# Fitting a nanobody to a MaoC family domain

The target is a MaoC family dehydratase N-terminal domain-containing protein from *Calidifontibacillus erzurumensis*, and the binder is a 112-residue nanobody.

Target sequence: MHYSSFIGKKTETVSIIIPRNIVREYAETVGLSLDIYTDVEKAREAGYPDLVLPATYPVLFWRYVKIPWLDLNLPLIHGKQSFSYNEPLVANQTYDCFIQLTDVSEKEKGNFLLQFLTHRLVITKNGDEAATATSVLILKNEKK

Starting design: EVQLVESGGGLVQAGGSLRLSCVASGITIGFDLLAWYRQPPGNERDWVATIFFVIPSYADSVKGRFTVSRDNAKNTLYLQMNSLEPEDTATYYCWDFFRNIWGQGTLVTVSS

The predicted pose of the binder on its target:
């Protein structure tokens, strides 16, 4: 509705640890077969301290974060999705995560107003940015 | 109480199409990771397709023939199955990753 007043707003930061079994299960359910997702010894031979989280995993961090300005029961349309990495994410490591609303734009299309809400999910380790996931969510409302 | 209920299965000839539905109750499926699995007769359950937001993933055996989608307004997950083959015969289940909840399944039989 008036989401533009929340541009720049950040959620509270949460600490997240992803267990090995969750990483293995996610890899299976998205059809990934590389051993660094499932075999700890192979991950360690490749230079990681534990299983590597698959590259698309960061969007699942949305589940751990409460977003005060966004009602997830709304009929949200997921638009553009992108990821940025400074380092791979690893199982059984502690990460901090928050979500920030970074942009709001609007477009009229016929009898509808479309609101484009750009959220940036930020994952940090020891204060340093490890990865981000940027999601554009779309709300479609009839004009009155 | 959280439930997932599949429907839309049936008997279809090879080359045909079916659309499966999975309706969720007791939850909103907004940012859930949802998947389709199938269990062929006498075999283990196999992964078919997964969707999180609009990001789908597919097993190699179904790529280009099956499409997973969701309608959050109807709290429903879909599997559009085209160019069906007898090897697609199975009971199809939907699954919620975070809650580890399965539906009861819907049977798809593809005849040659």
């Amino acid at each position: 509705m008036h989401y533009s007043s929340f541009i720049g707003k950040k959620t509270e930061t949460v600490s997240i640890i992803i267990p090995r079994n969750i990483v293995r299960e996610y890899a299976e359910t998205v059809g990934l077969s590389l051993d660094i997702y499932t075999d700890v010894e192979k991950a360690r031979e490749a230079g990681y301290p534990d299983l590597v989280l698959p590259a698309t995993y960061p969007v699942l961090f949305w589940r751990y974060v409460k977003i005060p300005w966004l009602d997830l029961n709304l009929p949200l349309i997921h638009g553009k999705q992108s990821f940025s990495y400074n380092e791979p994410l690893v199982a059984n490591q502690t990460y901090d995560c928050f979500i920030q609303l970074t942009d709001v734009s609007e477009k009229e299309k016929g009898n509808f107003l479309l609101q484009f809400l750009t959220h940036r999910l930020v994952i940090t380790k020891n204060g340093d940015e490890a990865a981000t996931a940027t999601s554009v969510l779309i709300l479609k409302n009839e004009k009155k | 109480e959280v439930q997932l209920v599949e429907s839309g299965g049936g008997l279809v000839q090879a080359g045909g199409s079916l659309r499966l539905s999975c309706v969720a109750s007791g939850i909103t499926i907004g940012f859930d990771l949802l998947a389709w699995y199938r269990q062929p007769p006498g075999n283990e359950r196999d992964w078919v397709a997964t969707i999180f937001f609009v990001i789908p993933s597919y097993a190699d055996s179904v790529k280009g023939r099956f499409t997973v989608s969701r309608d959050n307004a109807k709290n429903t997950l879909y599997l559009q199955m085209n160019s069906l083959e007898p090897e697609d015969t199975a009971t199809y289940y939907c699954w919620d990753f975070f809650r580890n909840i399965w539906g009861q399944g819907t049977l798809v039989t593809v005849s040659s």

Every structure and binding outcome here is computed, and none is measured. Residues are numbered sequentially along each chain, not by an antibody scheme.

The starting design sits across the target's helices and neighboring strands. In CDR3, F97 and F98 rest on a helical face that includes the target's Y26 and L60, while framework W47 and CDR2's T50 hydrogen-bond to the target's T29. CDR2 also reaches the target's strand residue H78, and CDR1's F31 nestles among the target's W62, L72, L76 and L137.

Each new design modifies the best so far, which we call the working design.

## 1. G30E+F52L

The binder's G30, in CDR1, grazes the target's L72, and F52, in CDR2, lies against the target's V59 and L60. Per the model, G30E+F52L probably impairs recognition of the target. No reliable pose emerges, so the contacts cannot tell us which change is responsible. Both are dropped.

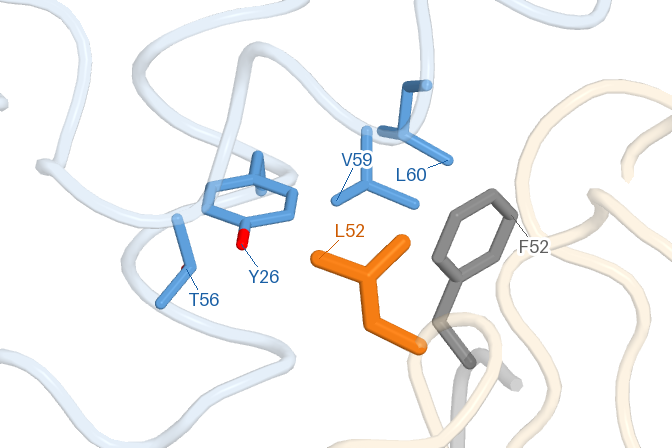
F52L beside the target's Y26, T56, V59 and L60, with the old side chain gray, the new one orange and target residues blue. Each close-up shows one of several predicted models, with close polar atoms joined by dashes; a bond that most other predictions lack is treated as absent in the text.

## 2. N100K

N100, in CDR3, has no consistent contact with the target. With N100K, predicted affinity rises above that of the working design. The lysine forms a salt bridge with the target's E25, probably because it has both the reach and the positive charge that asparagine lacks. This becomes the working design.

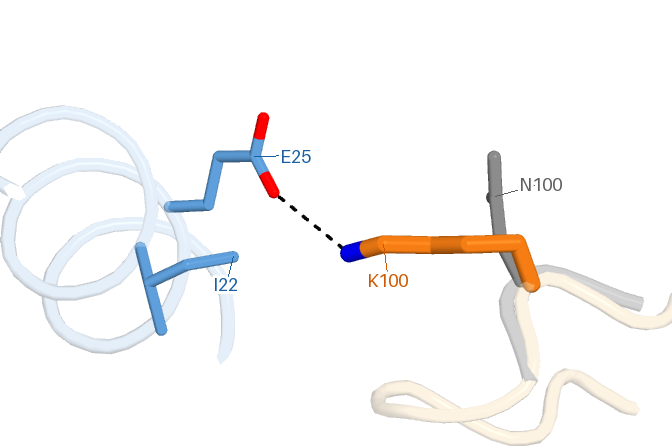
N100K with the target's I22 and E25.

## 3. F31Y

In the working design, CDR1's F31 leans on the target's W62 and L137. F31Y brings no real change in predicted binding. Tyrosine instead meets the target's L72 and L76 and hydrogen-bonds to the backbone of L74, apparently an even trade. F31 stays.

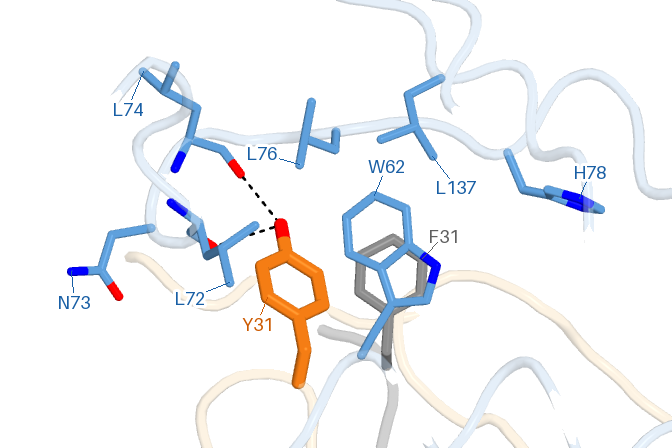
F31Y among the target's W62, L72, L74, L76 and L137.

## 4. T50D

CDR2's T50 touches the target's T29 and V30 and hydrogen-bonds to the T29 backbone. T50D is expected to retain about the same affinity. Aspartate loses the bond and only brushes those residues, but new contacts elsewhere, including binder F52 with target W62, may compensate. T50 stays.

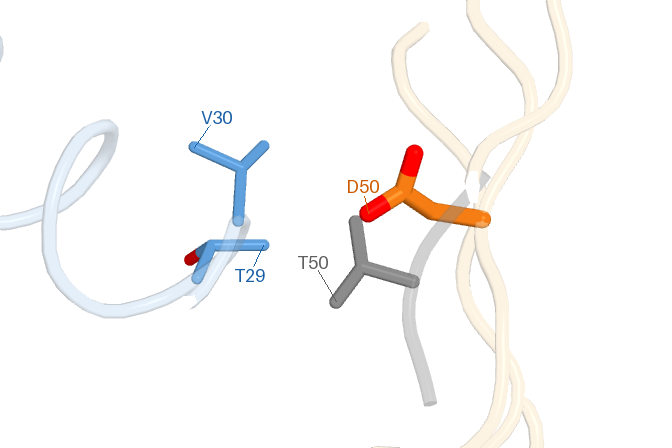
T50D next to the target's T29 and V30.

## 5. T28I+K100N

CDR1's T28 rests on the target's N73, and CDR3's K100 pairs with the target's E25. According to the model, T28I+K100N probably weakens recognition. Isoleucine still touches N73, but the salt bridge is gone. Since this undoes design 2, losing the lysine is the likelier cause, though T28I may contribute. Neither change is kept.

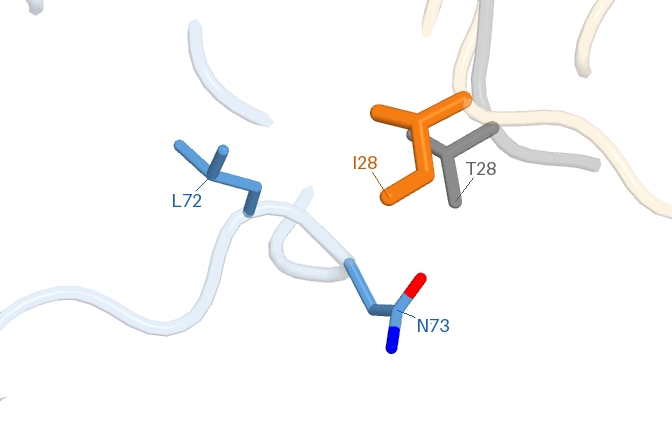
T28I near the target's L72 and N73.

## 6. V54A+S57F

In CDR2, V54 skims the target's H78, while S57 touches the target's V30 and hydrogen-bonds to its backbone. For V54A+S57F, computed affinity climbs far above the working design's.

F57 gives up the hydrogen bond but covers both V30 and T56 on the target, and A54 lightly touches H78 and G79. The binder's G30 backbone also bonds to H78, and its F53 reaches the target's S135. A broad ring plausibly buries more of the V30 patch than serine can, although the two changes share the credit. Both enter the working design.

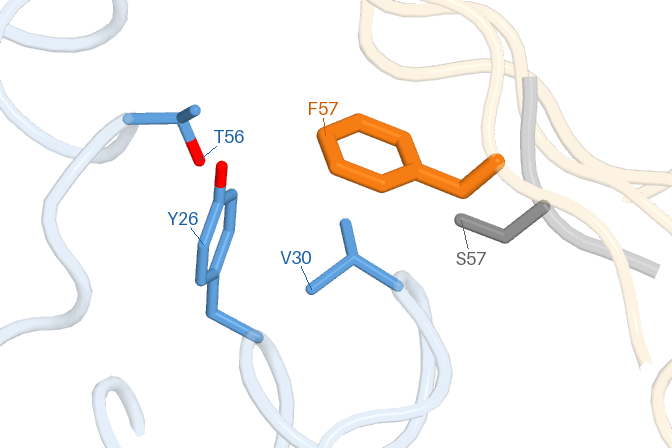
S57F with the target's Y26, V30 and T56.

## 7. F97L

CDR3's F97 lies along a target helix, against E25, Y26 and T29. F97L makes a much worse predicted binder. Leucine keeps E25 and Y26 but misses T29, and CDR2 loses contacts with the target's F83, S135 and L137. The ring may brace the whole pose in a way a smaller side chain cannot. F97 stays.

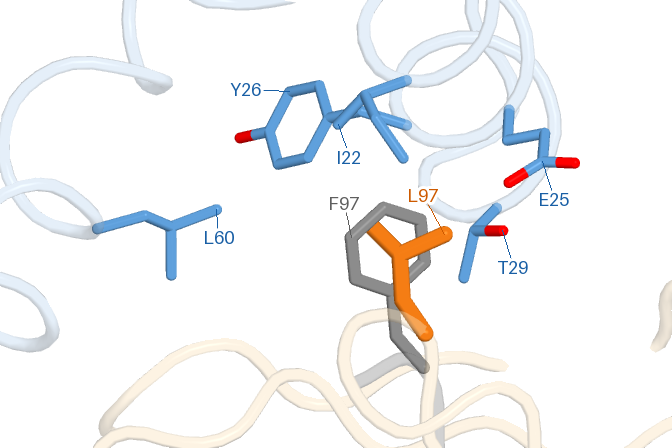
F97L facing the target's E25, Y26 and T29.

## 8. F53L+F97D

CDR2's F53 touches the target's V59, H78, S135 and L137, with a backbone hydrogen bond to H78. CDR3's F97 spans the target's E25, Y26 and T29. With F53L+F97D, modelled affinity falls steeply.

L53 keeps only V59 and H78, without the hydrogen bond, and D97 hardly reaches T29. Two rings are lost and a negative charge arrives near the target's E25, any of which could hurt. Both changes are discarded.

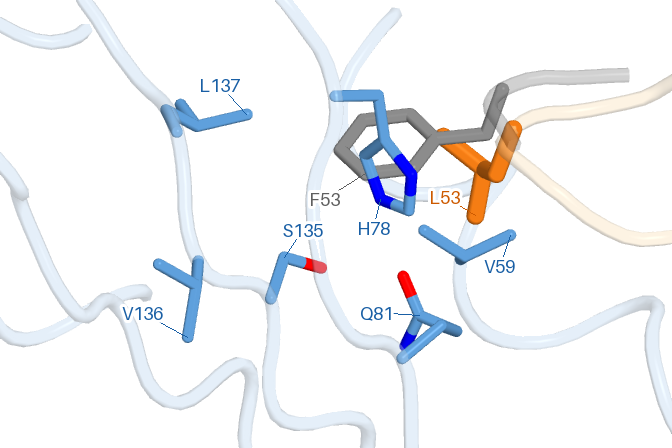
F53L among the target's V59, H78, S135 and L137.

## 9. F57L

CDR2's F57 covers the target's V30 and T56. The model suggests that F57L severely impairs recognition. Leucine holds V30 but loses T56, and the binder's G30 and F53 lose contacts on the target's strands. This single change suggests that hydrophobicity is not enough here and that the ring's reach matters. F57 stays.

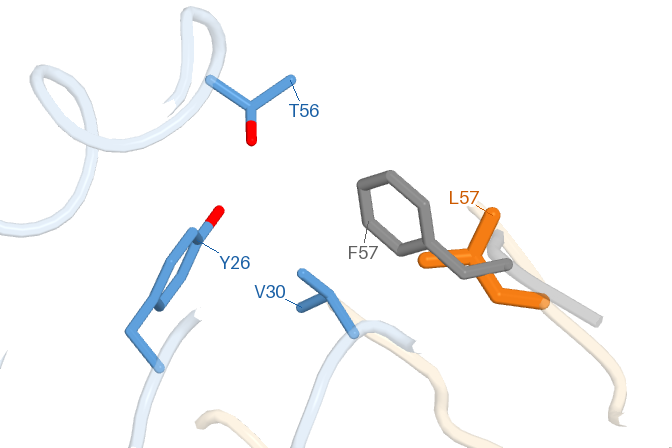
F57L beside the target's Y26, V30 and T56.

## 10. F97I

This design swaps CDR3's F97, which sits on the target's E25, Y26 and T29, for isoleucine. Predicted affinity for F97I drops far below the working design's. Only the E25 contact survives at this position, and several strand contacts elsewhere disappear. A compact, branched side chain seems unable to cover the helix as a flat ring does, and the change is dropped.

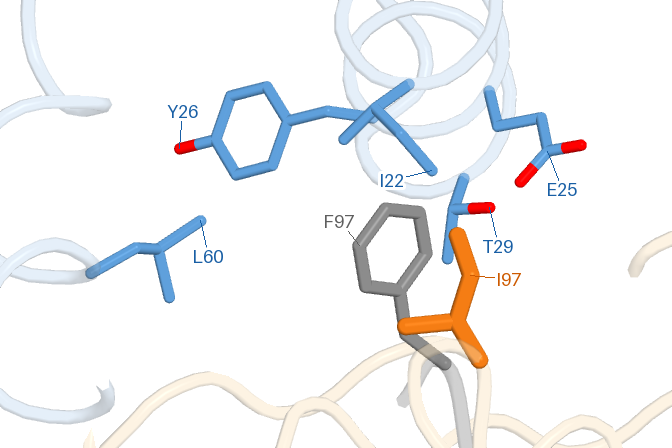
F97I with the target's E25, Y26 and T29.

## 11. F97S

Here serine replaces the same ring, again on the target's E25, Y26 and T29. F97S is a far poorer binder in the prediction. Serine just grazes T29, presumably leaving that stretch of helix largely uncovered. The working design keeps F97.

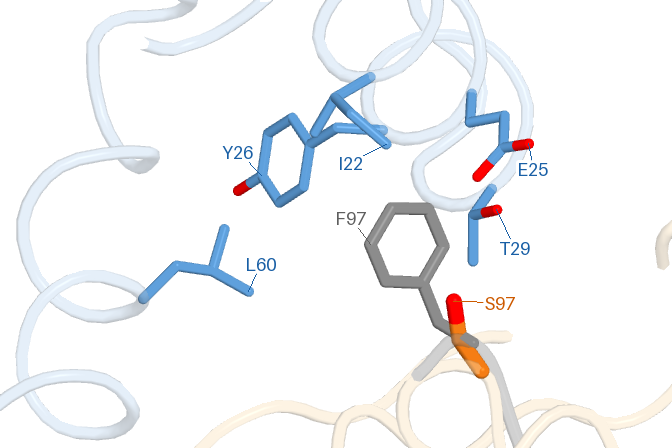
F97S opposite the target's E25, Y26 and T29.

## 12. L33P+F52V

CDR1's L33 touches the target's Y26 and T29, and CDR2's F52 touches the target's V59 and L60. With L33P+F52V, expected affinity improves greatly over the working design.

The positions effectively exchange partners: P33 now meets L60, and V52 meets Y26. Framework R70 gains the target's H78. The binder's D32 loses its salt bridge to the target's R63, but the binder's R99 is also no longer close to that like charge. Two smaller side chains may let the surfaces settle together, and proline may stiffen CDR1, but neither change is tested alone. Both are carried forward.

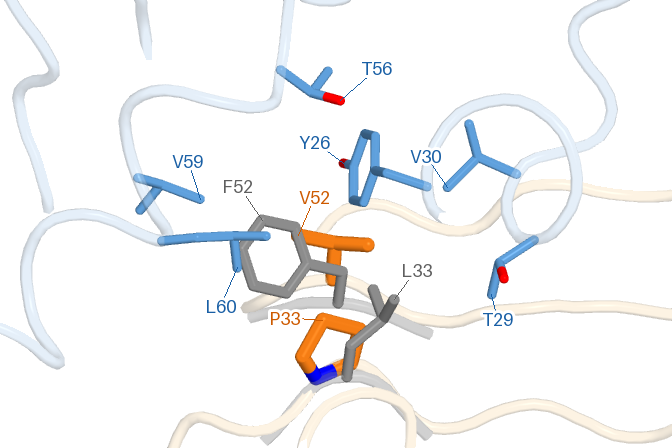
F52V and L33P near the target's Y26, T29, V59 and L60.

## 13. T50S+V52T

In CDR2, T50 touches the target's T29 and bonds to its backbone, while V52 rests on the target's Y26. Per the model, T50S+V52T probably leaves recognition intact. S50 keeps the backbone bond and shifts toward the target's V30, and T52 hydrogen-bonds to Y26. Threonine is close to valine in shape, and its new bond may only repay the cost of burying a hydroxyl. The working design is unchanged.

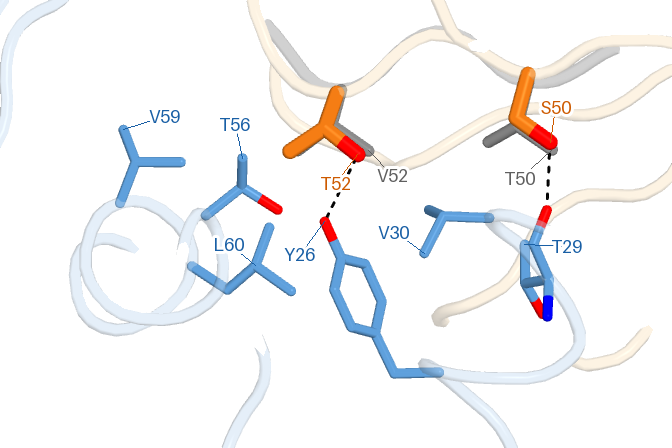
V52T and T50S with the target's Y26, T29 and V30.

## 14. F53K+F57Y

CDR2's F53 now contacts the target's V59, W62, H78 and S135, and F57 covers the target's V30 and T56. For F53K+F57Y, computed affinity decreases.

K53 hydrogen-bonds to S135 and keeps V59 and H78 but loses W62. Y57 keeps both partners and adds a hydrogen bond to T56. Putting a charge into a largely nonpolar site may cost more than the new bonds return, though the tyrosine could share the blame. Neither is kept.

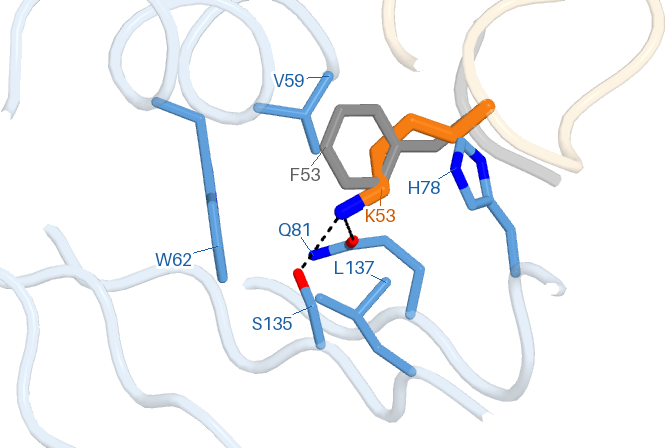
F53K among the target's V59, W62, H78 and S135.

## 15. T28K

CDR1's T28 makes only glancing contact with the target's N73. T28K leaves predicted binding about where it was. Lysine lies against N73 without forming a salt bridge, which suggests that this edge position contributes little. T28 stays.

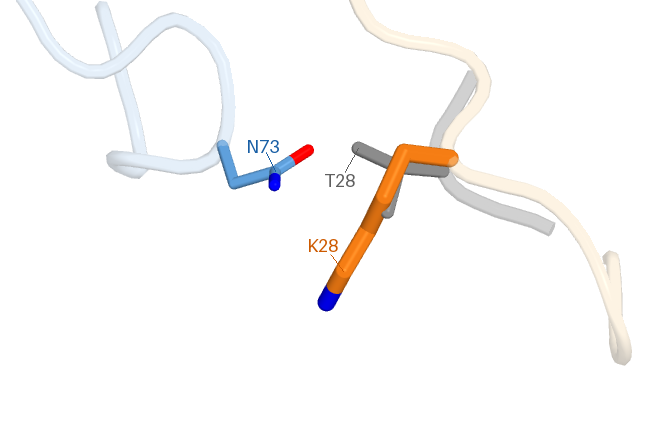
T28K next to the target's N73.

## The final design

The best overall is design 12, which carries L33P+F52V+V54A+S57F+N100K. It has a confidently modelled interface and is predicted to bind far better than the starting design.

Final sequence: EVQLVESGGGLVQAGGSLRLSCVASGITIGFDPLAWYRQPPGNERDWVATIVFAIPFYADSVKGRFTVSRDNAKNTLYLQMNSLEPEDTATYYCWDFFRKIWGQGTLVTVSS

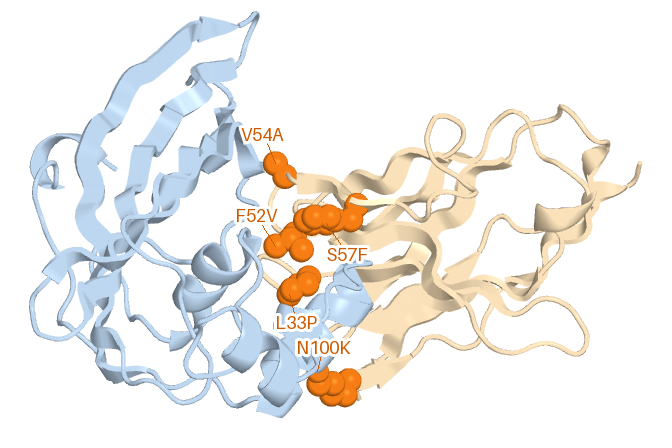
The final complex, with the target pale blue, the binder pale orange and the side chains that differ from the start as orange spheres.

## What this target wants

The predictions favor aromatic rings on the target's helices: binder F97 over E25, Y26 and T29, and binder F57 over V30 and T56. They also favor K100 on the binder, within reach of the target's E25.

Between the helices and strands, the models favor keeping binder F53, though it is only ever changed alongside another residue. They prefer the compact binder pair P33 and V52 against the target's L60 and Y26, and A54 arrives together with F57. Binder W47, W95 and F98 remain in the interface but are untested.

The binder has some latitude at positions 28, 31 and 50, and tolerates threonine at 52 alongside S50, but the new hydrogen bonds from Y31 and T52 bring no predicted gain. Above all, the predictions argue against trading the ring at 97 or 57 for a smaller side chain, even a hydrophobic one.